# Variants of a minibinder against a bacterial four helix bundle protein

The target is a four helix bundle protein from bacteria.

Target sequence: MKEQKFRKLDVWNKAMDFVEEVYEVTNKFPPKEMYGLTSQLRRSAISIAMNIAEGSGSGSDAEFNRFLNISLRSSYEVMCGIELARRLEYCNESQVDNLLKKCDELSAMISGLKKKLKADS

Starting binder sequence: SELERLEAREAEQFAELLVRIYERMEAAGSDFFPAFVADLKGILREALRRVPPERAPGAYEFLRRLEREL

Predicted structure:
Amino acid sequence: MKEQKFRKLDVWNKAMDFVEEVYEVTNKFPPKEMYGLTSQLRRSAISIAMNIAEGSGSGSDAEFNRFLNISLRSSYEVMCGIELARRLEYCNESQVDNLLKKCDELSAMISGLKKKLKADS
Amino acid sequence: SELERLEAREAEQFAELLVRIYERMEAAGSDFFPAFVADLKGILREALRRVPPERAPGAYEFLRRLEREL
């Protein structure tokens, strides 16, 4: 039951879609970034999904909110990494705009969930 | 110790969630999947760094599975 709850969450499924896109985009980054920017972006993206899932199984709204804060911080790390990828010309403006828009939508969903948990407590 | 018990339980729960993330990405069926598996392996190794195998047997079994797939 606990492990299955997050699979129904719209925000978790969107986070996993975003992880997939991060992998697709970073798959084309120069090999020298394998342990640098590529690794950072991929791990930060996984962290978003992972902390949503872990928080949803935590058993309390307070703990869920704590994990959602970690997810939110991870989303900002991804935004920063995408901006760096733009400056290094690893992504074109269209790729950057698409990823930033999706990351911002995900961040808004996480923030909305946090507000809902606080209101219902 | 309480810290050791908490680390081991957290490691097992963490591994269970990684299995679900693994399944989701496997179903996507994309060219990056081997790189994704390598990243999961690294993440799990880090989480288990101070956790002996007998304290988190499910987590270590999943790690061995990931090692076999590469």
């Amino acid at each position: 039951m606990k492990e299955q709850k997050f699979r129904k969450l719209d925000v978790w499924n969107k986070a996993m879609d975003f992880v997939e896109e991060v992998y697709e985009v970073t798959n084309k980054f120069p090999p020298k970034e394998m342990y640098g920017l590529t690794s950072q972006l991929r791990r930060s993206a996984i962290s978003i999904a992972m902390n949503i899932a872990e928080g949803s199984g935590s058993g309390s709204d307070a703990e869920f909110n704590r994990f959602l804060n970690i997810s939110l911080r991870s989303s900002y790390e991804v935004m920063c990494g995408i901006e760096l990828a733009r400056r290094l010309e690893y992504c074109n403006e269209s790729q950057v705009d698409n990823l930033l828009k999706k990351c911002d939508e995900l961040s808004a969903m996480i923030s909305g969930l946090k507000k809902k948990l606080k209101a219902d407590s | 110790s309480e810290l050791e018990r908490l680390e081991a339980r957290e490691a097992e729960q963490f591994a269970e969630l990684l299995v679900r993330i693994y399944e989701r990405m496997e179903a996507a069926g994309s060219d990056f999947f081997p790189a994704f598996v390598a990243d999961l392996k690294g993440i799990l190794r880090e989480a288990l760094r101070r956790v002996p195998p007998e304290r988190a047997p499910g987590a270590y079994e999943f790690l061995r599975r990931l090692e076999r797939e590469l």

All structures and changes in binding described here are computed predictions, not laboratory measurements.

## 1. Phenylalanine 14 to lysine

The binder is modified by mutating phenylalanine 14 to lysine, and its predicted affinity rises sharply. In the binder's first helix, both side chains rest against target Met50, so the contacts do not explain the gain. Lysine may suit the site because it combines a flexible hydrocarbon stem with a tip that tolerates water. This candidate becomes the running best.

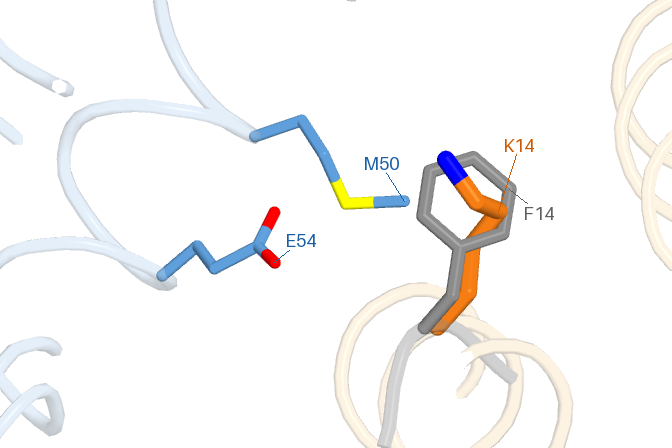
Phenylalanine 14 to lysine, with the old side chain in gray, the new one in orange, and target Met50 and Glu54 in blue. Here and below, any dashes link polar atoms that lie close in one sampled model; the text follows the consensus of the predictions, so the two can differ.

## 2. Aspartate 39 to leucine

With aspartate 39 mutated to leucine, predicted binding worsens greatly. Asp39, in the binder's second helix, forms a hydrogen bond with target Tyr23, which a leucine side chain cannot do. That loss is a plausible cause, although the candidate has no reliable bound structure to inspect. Asp39 is kept.

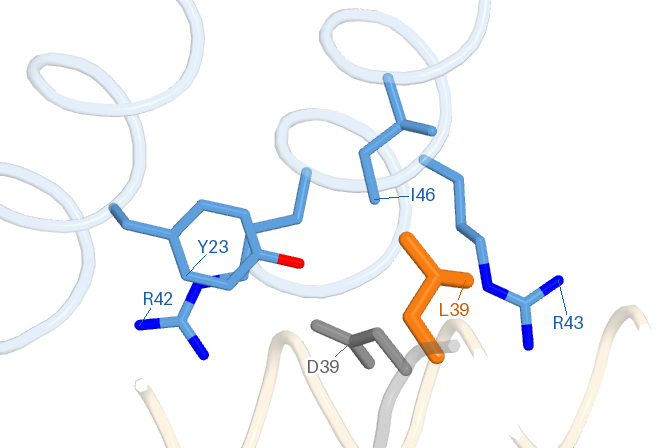
Aspartate 39 to leucine, overlaid on the earlier pose beside target Tyr23, Arg42, Arg43 and Ile46.

## 3. Leucine 44 to valine

Mutating leucine 44 to valine is predicted to impair binding. Neither residue holds a steady contact with the target from this second-helix position, but binder Arg20 loses its contacts with target Gln4 and Phe6. Valine is shorter and less suited to helices, so it may act indirectly by altering the binder's own packing. The mutation is dropped.

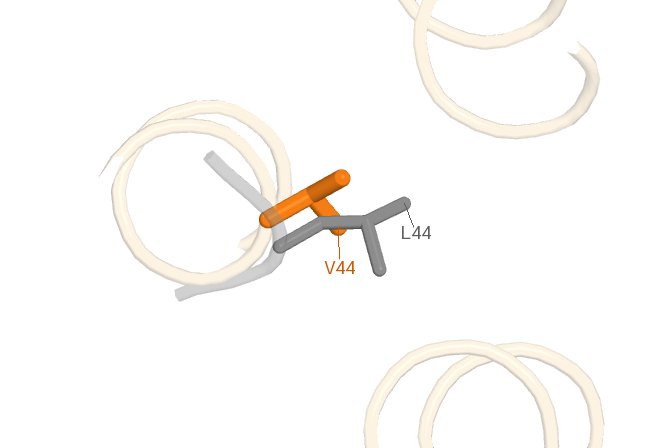
Leucine 44 to valine, with no target residue near enough to draw.

## 4. Aspartate 39 to tyrosine

On mutation of aspartate 39 to tyrosine, the interface is expected to become much weaker. The candidate cannot be placed on the target with confidence. Tyrosine can form hydrogen bonds, but its long, neutral side chain probably cannot reproduce the one between the compact aspartate and target Tyr23. The running best is unchanged.

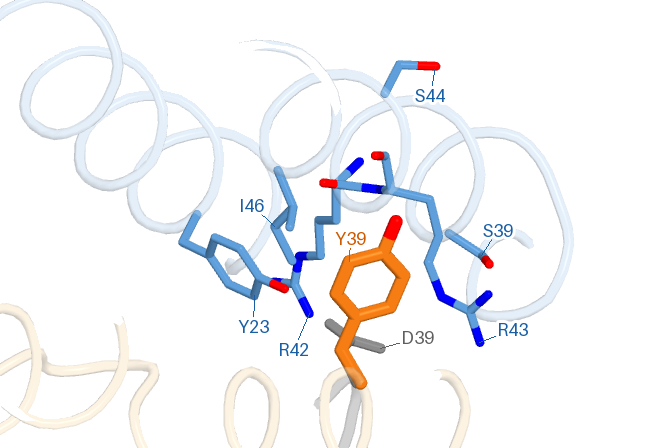
Aspartate 39 to tyrosine, superimposed on the earlier pose among target residues including Tyr23, Arg42, Arg43 and Ile46.

## 5. Leucine 40 to phenylalanine and isoleucine 43 to asparagine

The binder receives leucine 40 to phenylalanine and isoleucine 43 to asparagine, and its computed affinity falls steeply. In the running best's second helix, Leu40 grazes target Ile46, while Ile43 lies against target Arg43 and Ile46. No dependable complex emerges for the candidate. Added bulk at 40 or lost hydrophobic surface at 43 could be responsible, and neither mutation is kept.

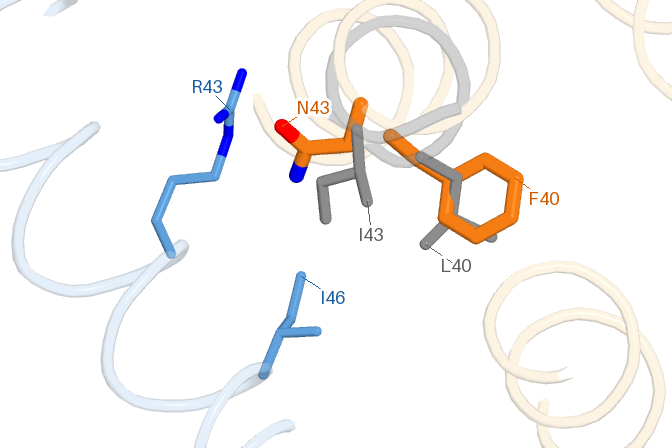
Leucine 40 to phenylalanine and isoleucine 43 to asparagine, overlaid on the earlier pose with target Arg43 and Ile46.

## 6. Isoleucine 43 to aspartate

With isoleucine 43 mutated to aspartate, modelled binding is far worse, and the binding mode becomes uncertain. Although aspartate could in principle pair with target Arg43, it would also put a charge beside target Ile46. The site appears to need a nonpolar side chain, and the binder retains Ile43.

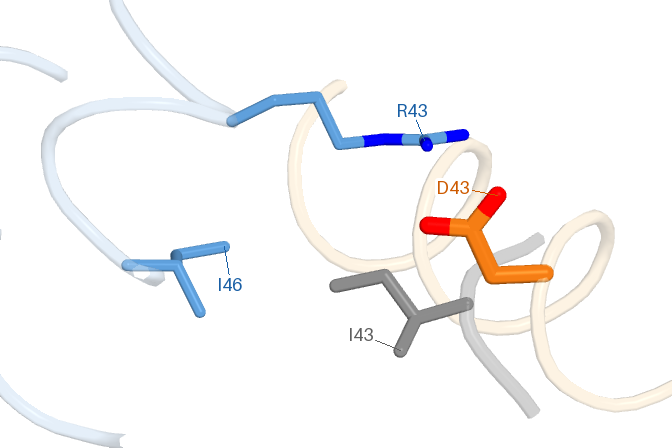
Isoleucine 43 to aspartate, placed on the earlier pose next to target Arg43 and Ile46.

## 7. Aspartate 31 to asparagine and isoleucine 43 to glutamate

Together, aspartate 31 to asparagine and isoleucine 43 to glutamate are predicted to impair binding severely. The new contacts cannot be assigned reliably. Binder Asp31 lies in a loop without a persistent target contact, so replacing hydrophobic Ile43 is the likelier cause, though the pair does not separate the effects. Both mutations are discarded.

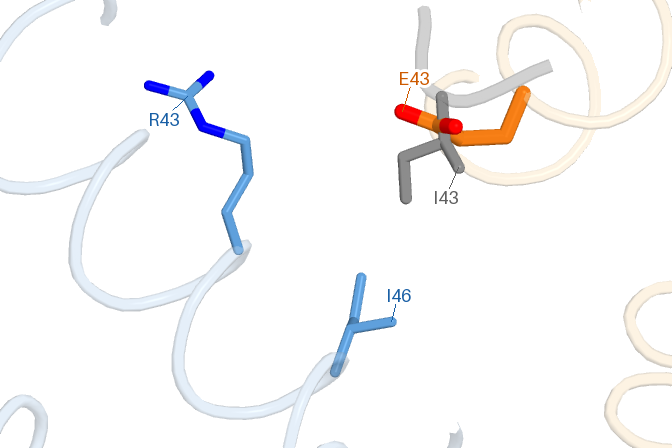
Isoleucine 43 to glutamate, with target Arg43 and Ile46.

## 8. Leucine 17 to alanine and alanine 28 to serine

Under leucine 17 to alanine and alanine 28 to serine, the modelled interface becomes stronger. Both lie in the binder's first helix. Leu17 touches target Phe6, Met50, Ala53 and Glu54, whereas Ala17 keeps only Ala53 and Glu54. Ser28 forms a hydrogen bond with target Glu20, which Ala28 merely brushes.

Elsewhere, binder Lys14 gains packing and a salt bridge with target Glu54, and binder Ile21 reaches target Ala49. Binder Arg20 leaves target Gln4 and Phe6 and escapes the like charge of target Arg7. The smaller residue at 17 may let the helix settle differently, but neither mutation can be credited alone. Both enter the running best.

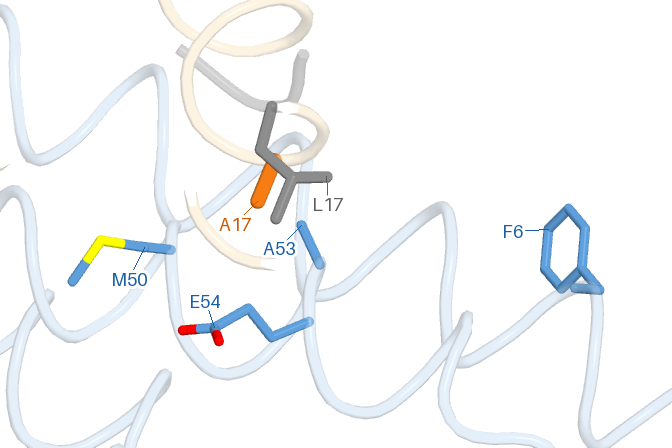
Leucine 17 to alanine, with target Phe6, Met50, Ala53 and Glu54.

## 9. Valine 19 to threonine

The binder is altered by mutating valine 19 to threonine, and its predicted affinity holds about steady. Neither side chain engages the target consistently from this first-helix position, which may be why a more polar residue of similar shape is tolerated. The running best keeps Val19.

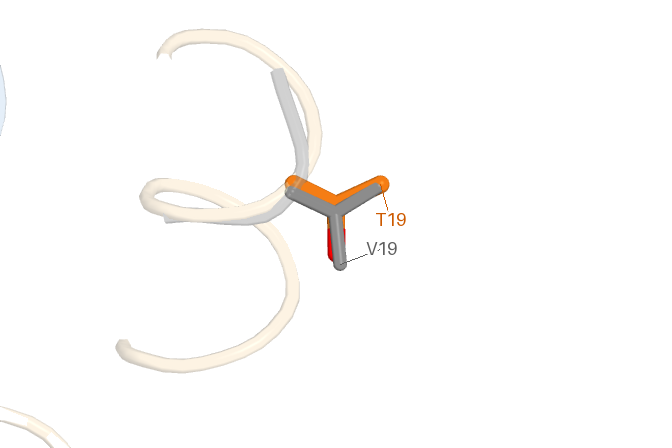
Valine 19 to threonine, with no target residue within drawing range.

## 10. Arginine 24 to tyrosine and leucine 40 to tyrosine

With arginine 24 to tyrosine and leucine 40 to tyrosine, computed binding deteriorates sharply. Arg24, in the binder's first helix, lies along target Trp12 and Met16, hydrogen-bonds to Asn13 and forms a salt bridge with Asp17. Binder Leu40 sits against target Ile46. The candidate has no trustworthy placement, but tyrosine cannot supply the salt bridge at 24 and may crowd position 40. Either could matter, and neither is retained.

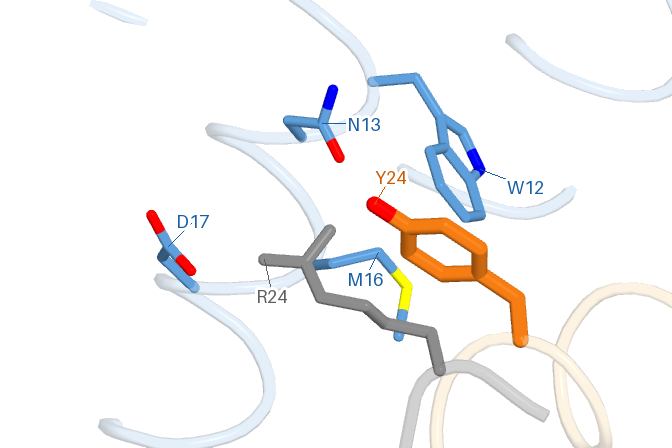
Arginine 24 to tyrosine, overlaid on the earlier pose with target Trp12, Asn13, Met16 and Asp17.

## 11. Alanine 17 to lysine and leucine 40 to tyrosine

Combining alanine 17 to lysine with leucine 40 to tyrosine is expected to impair binding greatly. Binder Ala17 fits against target Ala53 and Glu54, and binder Leu40 against target Ile46, while the contacts of their replacements are unresolved. Either larger side chain might obstruct close approach, despite lysine's possible attraction to Glu54. The running best stands.

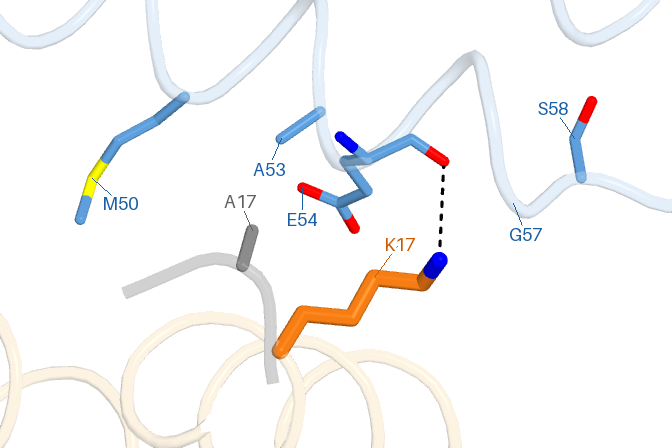
Alanine 17 to lysine, with target Met50, Ala53, Glu54, Gly57 and Ser58.

## 12. Glutamate 10 to arginine

On mutation of glutamate 10 to arginine, the predicted interface becomes neither clearly stronger nor weaker. Glu10, in the binder's first helix, only skims target Glu54, while Arg10 comes near target Arg66. Trading one like-charged neighbour for another at the periphery plausibly changes little. The mutation is not adopted.

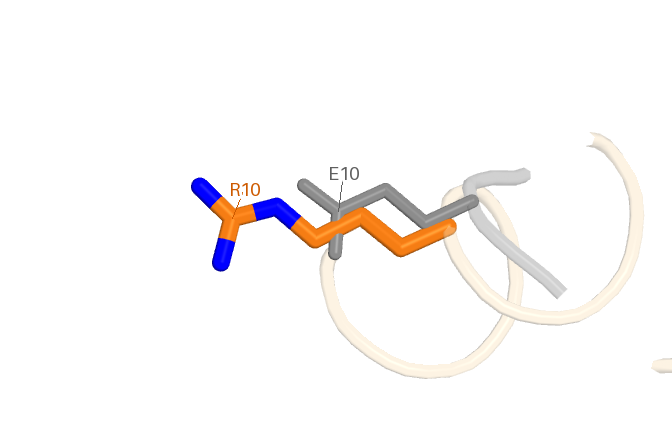
Glutamate 10 to arginine, with no target residue close enough to be shown.

## 13. Methionine 25 to tyrosine and aspartate 39 to tryptophan

The binder takes on methionine 25 to tyrosine and aspartate 39 to tryptophan, and its modelled affinity drops steeply. In the running best, first-helix Met25 contacts target Met16 and Glu20, and Asp39 has a hydrogen bond to target Tyr23 and a salt bridge with target Arg43. The candidate yields no convincing complex. The result agrees with the other replacements of Asp39, though Tyr25 may contribute. Neither is carried forward.

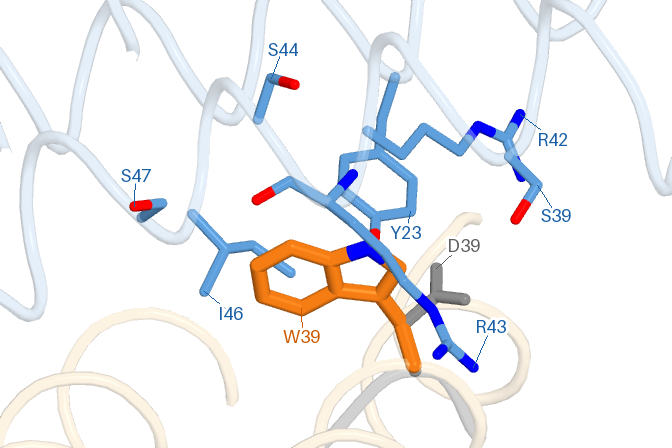
Aspartate 39 to tryptophan, superimposed on the earlier pose among target residues including Tyr23, Arg42, Arg43 and Ile46.

## 14. Isoleucine 21 to leucine

With isoleucine 21 mutated to leucine, predicted binding improves. Both residues reach from the binder's first helix to target Trp12, Met16, Ala49 and Met50, so the contacts alone do not account for the difference. Leucine may fit this hydrophobic patch more comfortably or better stabilize the helix. The candidate becomes the running best.

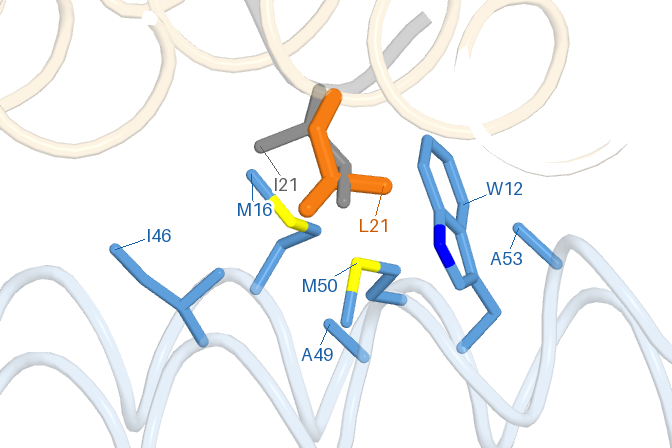
Isoleucine 21 to leucine, with target Trp12, Met16, Ile46, Ala49, Met50 and Ala53.

## 15. Alanine 35 to methionine

Mutating alanine 35 to methionine makes little difference to computed binding. Both side chains meet target Tyr23 from the binder's second helix, and the longer one finds no additional partner. Ala35 stays.

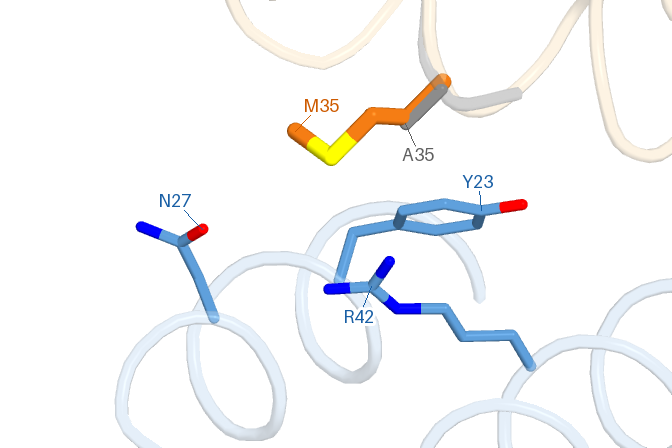
Alanine 35 to methionine, with target Tyr23, Asn27 and Arg42.

## 16. Leucine 3 to aspartate

Under leucine 3 to aspartate, the interface is expected to remain about as strong. Neither residue, near the start of the binder's first helix, maintains contact with the target, which probably explains the tolerance. The mutation is left out.

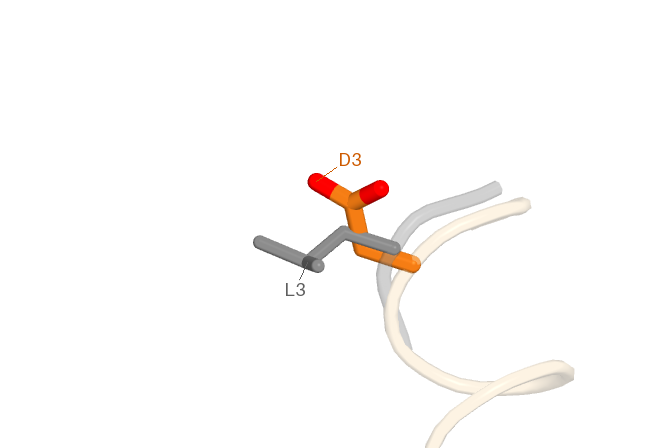
Leucine 3 to aspartate, with no target residue near enough to appear.

## The best design and what the target favors

The best design carries phenylalanine 14 to lysine, leucine 17 to alanine, isoleucine 21 to leucine and alanine 28 to serine. Its interface is modelled with confidence, and its predicted binding is far better than that of the start.

Final binder sequence: SELERLEAREAEQKAEALVRLYERMEASGSDFFPAFVADLKGILREALRRVPPERAPGAYEFLRRLEREL

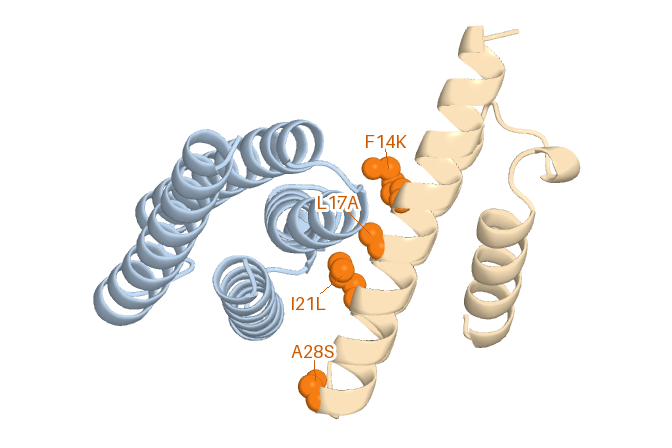
The final complex, with the target in pale blue, the binder in pale orange and side chains that differ from the start as orange spheres.

The predictions favor a hydrophobic centre bordered by matched polar groups. On the binder's first helix, they prefer leucine at 21 against target Trp12, Met16, Ala49 and Met50, and lysine at 14 beside target Met50 and Glu54. Alanine at 17 and serine at 28 are favored as a pair, although the serine's hydrogen bond is not among the final contacts. Binder Leu18, Met25, Phe32 and Phe36 extend the packing, while binder Arg20 and Arg24 bond to target Ser56 and Asp17, respectively.

On the second helix, the predictions favor aspartate at 39 for target Tyr23, a hydrophobic residue at 43 for target Ile46 and Met50, and leucine over valine at 44. They argue against nonpolar or aromatic residues at 39 and acidic ones at 43. Aromatics at 24, 25 or 40, lysine at 17 and asparagine at 43 are also suspect, though seen only in paired mutations. The substitutions tried at 3, 10, 19 and 35 offer no clear predicted benefit.